Scientist: The target is a phage-related protein from Clostridium: MNKLSTVLQPTGVEVSRLNYAGTADPYIVWFIYNENGEAFAENVEIETGYYIQVDIYTKGDFTSLYKQVLELMTAAGYYRTFTTETYEADTKLNHKIIRFKYVESSQN

The starting nanobody, numbered sequentially rather than by an antibody scheme, is: QLQLVESGGGLVQAGGSMRLSCAASRNIANMQMGWHRQAPGKQRELVAKIILSITAYADSVKGRFTISRDNTKNTVYLQMNSLKVEDTAVYYCAALDLKTLKTYWGQGTQVTVSS

This is the structural model for those sequences.
Amino acid sequence: MNKLSTVLQPTGVEVSRLNYAGTADPYIVWFIYNENGEAFAENVEIETGYYIQVDIYTKGDFTSLYKQVLELMTAAGYYRTFTTETYEADTKLNHKIIRFKYVESSQN
Amino acid sequence: QLQLVESGGGLVQAGGSMRLSCAASRNIANMQMGWHRQAPGKQRELVAKIILSITAYADSVKGRFTISRDNTKNTVYLQMNSLKVEDTAVYYCAALDLKTLKTYWGQGTQVTVSS
Repeated sequence: MNKLSTVLQPTGVEVSRLNYAGTADPYIVWFIYNENGEAFAENVEIETGYYIQVDIYTKGDFTSLYKQVLELMTAAGYYRTFTTETYEADTKLNHKIIRFKYVESSQN
Repeated sequence: QLQLVESGGGLVQAGGSMRLSCAASRNIANMQMGWHRQAPGKQRELVAKIILSITAYADSVKGRFTISRDNTKNTVYLQMNSLKVEDTAVYYCAALDLKTLKTYWGQGTQVTVSS
């Protein structure tokens, strides 16, 4: 499994797993929300699916950063499965939510 | 395995131009490619990097150096203009495979800028 901080580093923004306690704008948080067997042979898992959420938070426009995230994640072998957006009233941040799937062999 | 071979280095007068090339042994379209340099007595430093539509440069070379790539030839270039004596260094090509996170380095090419 690839480390998303390294994959997303070319965006130049702060990238954190699970949570972010700093003051950067924009910033990215990511986490695995599901991990499943995707293929089996002889009742042994041979492929694992990783389901990743990437959150972009900013007071400004996230359109350019979102396009960069899509390009980098695709280049790293991830497939976007879902995206939506909302406004976080408590923190006054725009929030872009993006979900990806990545499948890798359970054996190398 | 990825092999990287730099070429194009040599001696050049200050104010001159030079183009470095880095040939890769296989497809580099999904890799972050970069140039680093190491001057005598100094640590290796990033000069420029490119991935997809994104480029980044060290402050000391902005406006003078341009990184580019030709994916059909699996080659990365560094165009160096307005060269200064302080640009003298061994220049290394680097590749980061975004799928595996493995890093590959070339052997380096010497660039010497004379006054």

Colleague: All structures and outcomes here come from predictions, not from measurements of binding.

Scientist: The first design changes the binder's M to V at position 33 and L to F at position 52. What happens?

Colleague: The pair is predicted to be helpful and becomes the current lead. F52 keeps leucine's contacts with target E71 and L72 and adds A75, so the ring may cover more of that helix. Position 33 has no stable contact either way, though it could contribute indirectly. Binder S53 loses its hydrogen bond to target E71, and binder I54 loses contact with L72.

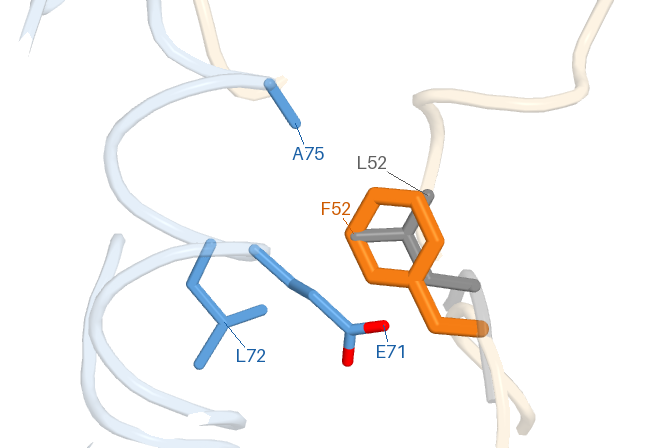
L to F at position 52, with the old side chain gray, the new one orange, and target E71, L72 and A75 blue. Throughout, dashed lines are the polar contacts of just the one model drawn; some don't hold up in repeat predictions, and the text doesn't count them.

Scientist: What about F to N at position 52 with K to Y at position 99?

Colleague: That is predicted to be very harmful. It removes the ring and replaces K99, which lies against target A75, A76 and G77 and makes a backbone hydrogen bond to K3. The variant cannot be placed reliably, so its contacts are unknown.

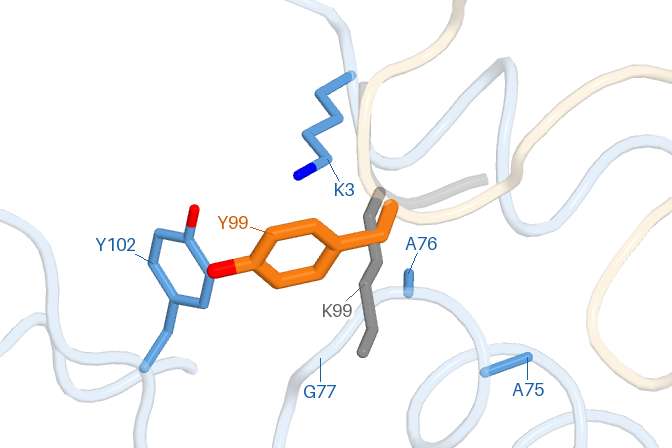
K to Y at position 99, overlaid on the lead's pose near target K3, A75, A76 and G77.

Scientist: And N to F at position 30 with F to Y at position 52?

Colleague: The prediction is harmful. Position 30 touches target A75 as before, while Y52 keeps E71 and A75 but loses L72, which binder I54 regains. The added hydroxyl may sit poorly beside that leucine, but F30 could also be responsible.

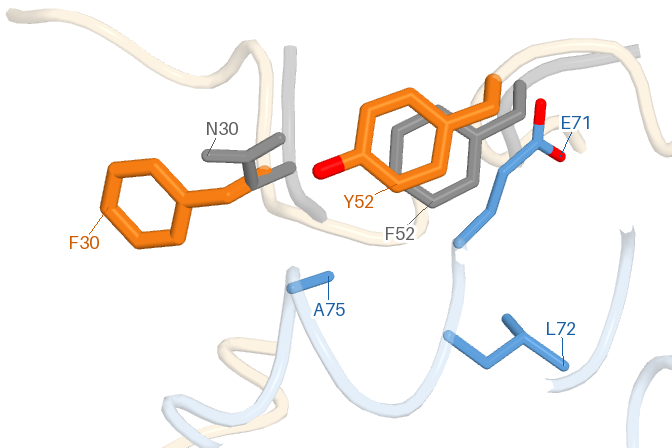
F to Y at position 52 and N to F at position 30, with target E71, L72 and A75.

Scientist: How about I to Q at position 51 and L to I at position 98?

Colleague: They are predicted to be strongly harmful, leaving no dependable pose. In the current lead, I51 rests on target P10 and L72, and L98 on A75 and A76. A polar amide may suit the first nonpolar patch badly, and branching near the backbone may spoil the fit at the second.

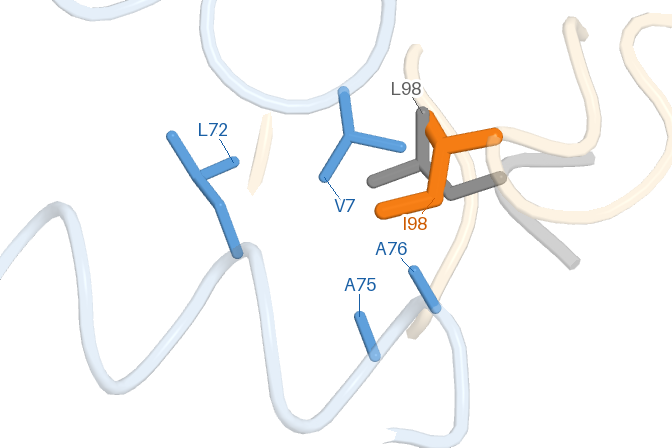
L to I at position 98, overlaid on the lead's pose near target A75 and A76.

Scientist: Suppose F to N at position 52 comes with K to L at position 99?

Colleague: Very harmful, by the prediction, with no trustworthy placement. Both N52 designs trade a broad contact with the target helix for a small polar group, but both also replace K99, so the causes stay entangled.

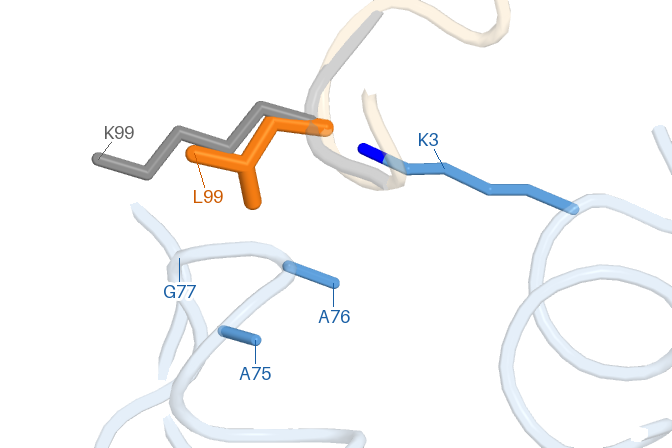
K to L at position 99, overlaid on the lead's pose near target K3, A75, A76 and G77.

Scientist: What of F to R at position 52 and L to F at position 101?

Colleague: This design is predicted to be severely harmful. L101 normally meets target K3 and T6, where a rigid ring might fit poorly. Without a reliable new pose, neither mutation can be singled out.

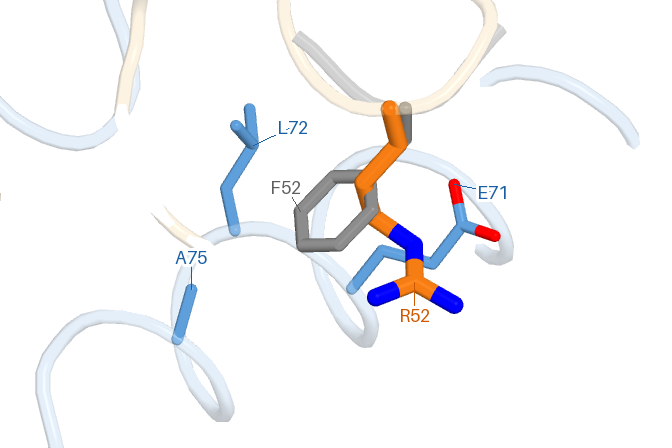
F to R at position 52, overlaid on the lead's pose near target E71, L72 and A75.

Scientist: And A to R at position 29 with Q to E at position 32?

Colleague: Together they are predicted to be helpful, and both join the current lead. Position 29 has no lasting target contact before or after, and E32 only grazes target Q9 and P10, as glutamine does. The contacts don't explain the gain.

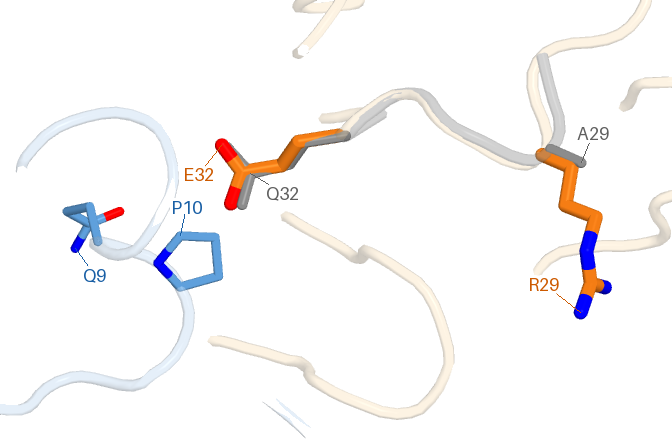
Q to E at position 32 and A to R at position 29, with target Q9 and P10.

Scientist: What follows from I to D at position 51, plus L to F at positions 96 and 98?

Colleague: The set is predicted to be very harmful, and no convincing pose emerges. Aspartate would bring a charge against nonpolar target P10 and L72. The rings might crowd the places where L96 brushes target T6 and L98 meets L72, A75 and A76.

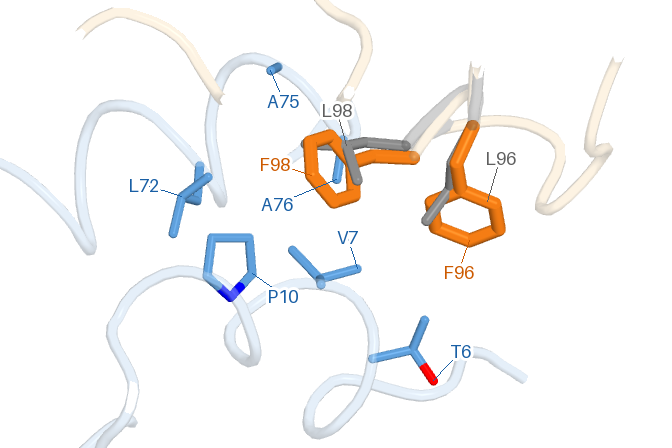
L to F at positions 98 and 96, overlaid on the lead's pose near target T6, L72, A75 and A76.

Scientist: How do E to I at position 32 and L to V at position 98 fare?

Colleague: They are predicted to be highly harmful, with the binder's placement uncertain. Valine may be too short to fill leucine's place against target L72, A75 and A76. E32 hardly reaches the target, but replacing it could matter too.

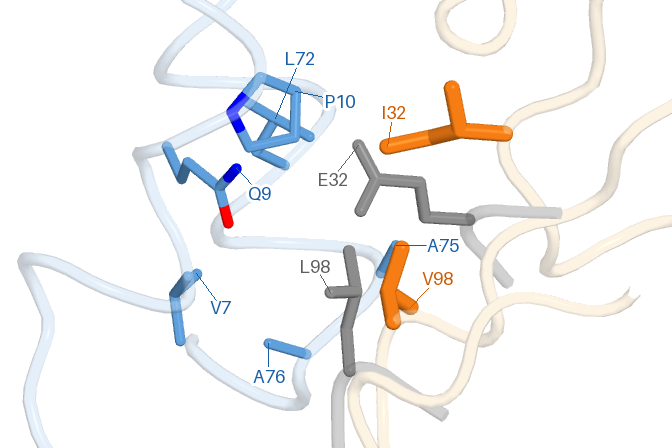
L to V at position 98 and E to I at position 32, with target Q9, P10, L72, A75 and A76.

Scientist: What about V to M at position 33, I to V at position 51 and F to L at position 52?

Colleague: That combination is predicted to be harmful. The smaller V51 still reaches target P10 and L72, and position 33 still has no steady contact. L52 gives up target A75, which may contribute to the decline.

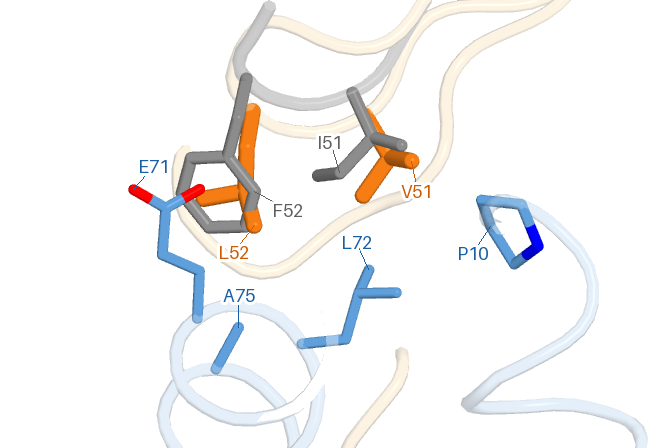
F to L at position 52 and I to V at position 51, with target P10, E71, L72 and A75.

Scientist: And I to T at position 54, K to M at position 99 and L to Q at position 101?

Colleague: The predicted effect is very harmful, without a credible pose. In the current lead, I54 covers target P10 and Q68, K99 meets A76 and G77, and L101 meets K3 and T6. Making two hydrophobic side chains polar plausibly erodes that packing.

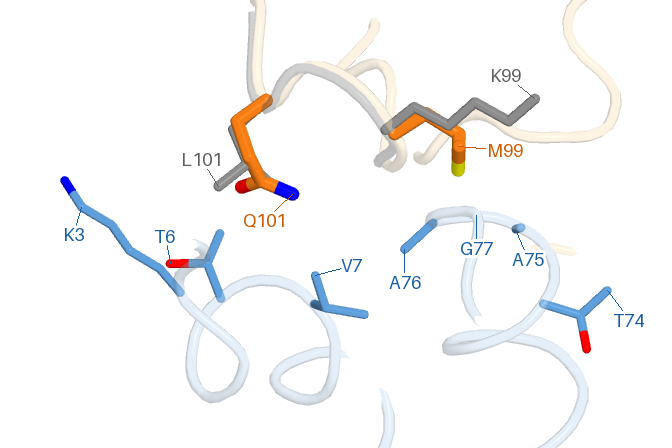
K to M at position 99 and L to Q at position 101, overlaid on the lead's pose near target K3, T6, A76 and G77.

Scientist: What about L to M at position 98 with K to R at position 99?

Colleague: They are predicted to be harmless, with about the same result, so the current lead stays. M98 exchanges target L72 for V7 while keeping A75 and A76. R99 keeps target A76 but loses G77. Both preserve the side chain's general chemistry, which may explain the tolerance.

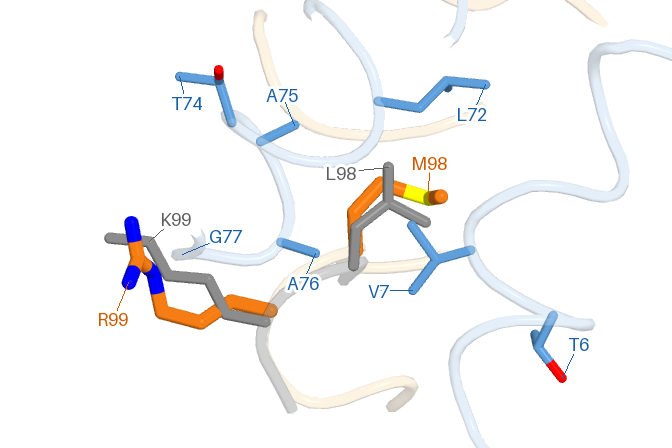
L to M at position 98 and K to R at position 99, with target V7, L72, A75, A76 and G77.

Scientist: And F to R at position 52, T to I at position 55 and L to M at position 98?

Colleague: The trio is predicted to be helpful and is carried into the current lead. R52 drops target L72 and A75 but stays against E71, whose negative charge may suit it, and binder S53 regains its hydrogen bond to E71. M98 again trades target L72 for V7, while position 55 makes no stable contact either way. No mutation earns sole credit, but arginine at 52 evidently fares differently with different partners.

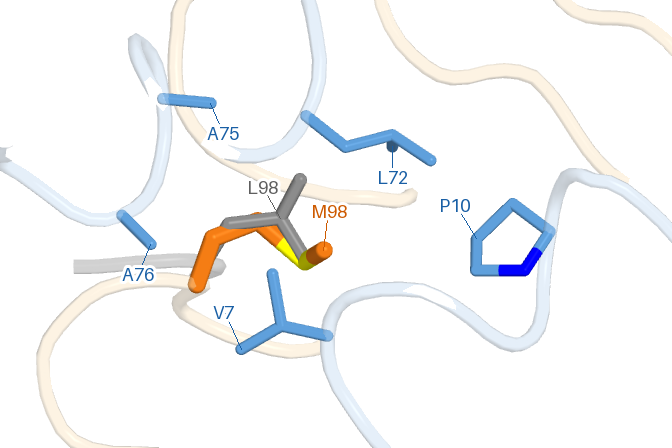
L to M at position 98, with target V7, L72, A75 and A76.

Scientist: What happens with L to H at position 96 and M to L at position 98?

Colleague: That is predicted to be strongly harmful. H96 only skims target T6, like leucine, while L98 keeps A75 and A76 but loses V7. Methionine's reach may matter here, or histidine may disturb the binder's loop.

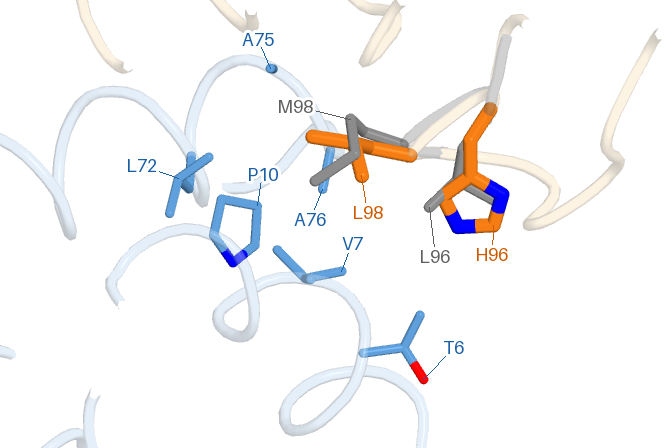
M to L at position 98 and L to H at position 96, with target T6, V7, A75 and A76.

Scientist: How about M to L at position 98, K to L at position 99 and L to F at position 101?

Colleague: These are predicted to be very harmful. Position 98 loses target V7 and position 99 loses G77. F101 adds target V7 to K3 and T6, and binder R52 picks up A75, so new contacts alone don't ensure a better design.

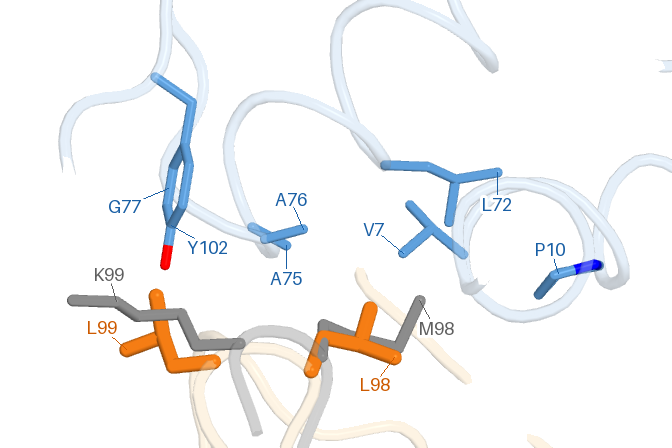
M to L at position 98 and K to L at position 99, with target V7, A75, A76 and G77.

Scientist: And I to H at position 54 with L to E at position 101?

Colleague: Severely harmful is the prediction, and the pose is unresolved. I54 in the current lead touches target P10, Q68 and L72, and L101 touches K3 and T6. Glutamate might seem a match for K3, but both sites may need nonpolar packing instead.

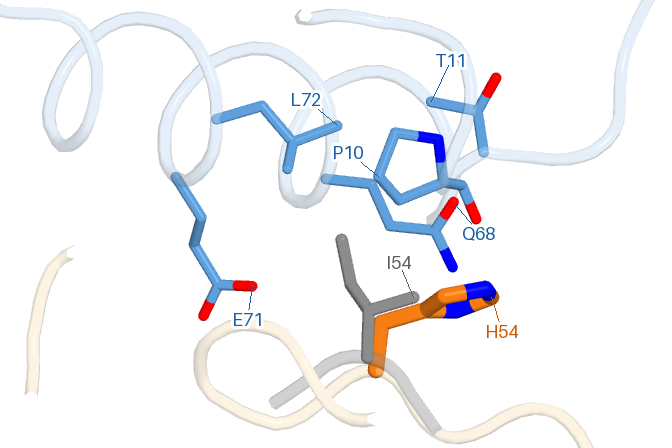
I to H at position 54, overlaid on the lead's pose near target P10, Q68 and L72.

Scientist: What about I to T at position 51 and S to R at position 53?

Colleague: The pair is predicted to be very harmful, with no reliable placement. Threonine offers target P10 and L72 less hydrophobic surface, and arginine may be too bulky where serine hydrogen-bonds to target E71.

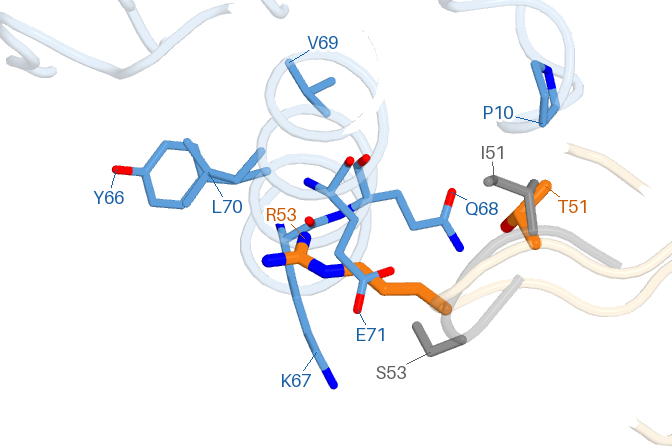
S to R at position 53 and I to T at position 51, overlaid on the lead's pose near target P10, Q68 and E71.

Scientist: Which design is best overall?

Colleague: The one carrying R29, E32, V33, R52, I55 and M98, predicted to be far better than the start, with a confidently modelled interface: QLQLVESGGGLVQAGGSMRLSCAASRNIRNMEVGWHRQAPGKQRELVAKIIRSIIAYADSVKGRFTISRDNTKNTVYLQMNSLKVEDTAVYYCAALDMKTLKTYWGQGTQVTVSS

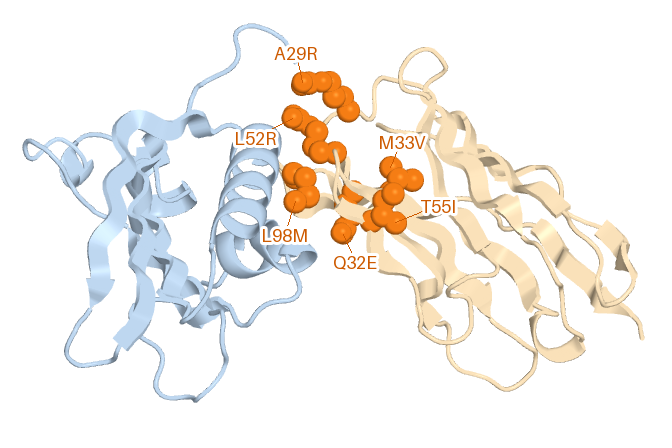
The final complex, with the target pale blue, the binder pale orange and side chains that differ from the start as orange spheres.

Scientist: So what does this target want from a binder?

Colleague: The predictions favor aliphatic side chains against its helices: binder I51 and I54 on target P10 and L72, flexible M98 across V7, A75 and A76, and L101 on K3 and T6. Around them, binder K49 hydrogen-bonds to target Q9, N30 touches A75, and R52 and the small S53 meet E71. Phenylalanine also serves at 52, and a long, positive side chain suits 99, beside target A76.

They disfavor designs with polar replacements at 51, 54 or 101, phenylalanine at 101, asparagine at 52, uncharged residues at 99, or beta-branched or aromatic ones at 98. Because the mutations come in groups, each of these preferences remains an inference.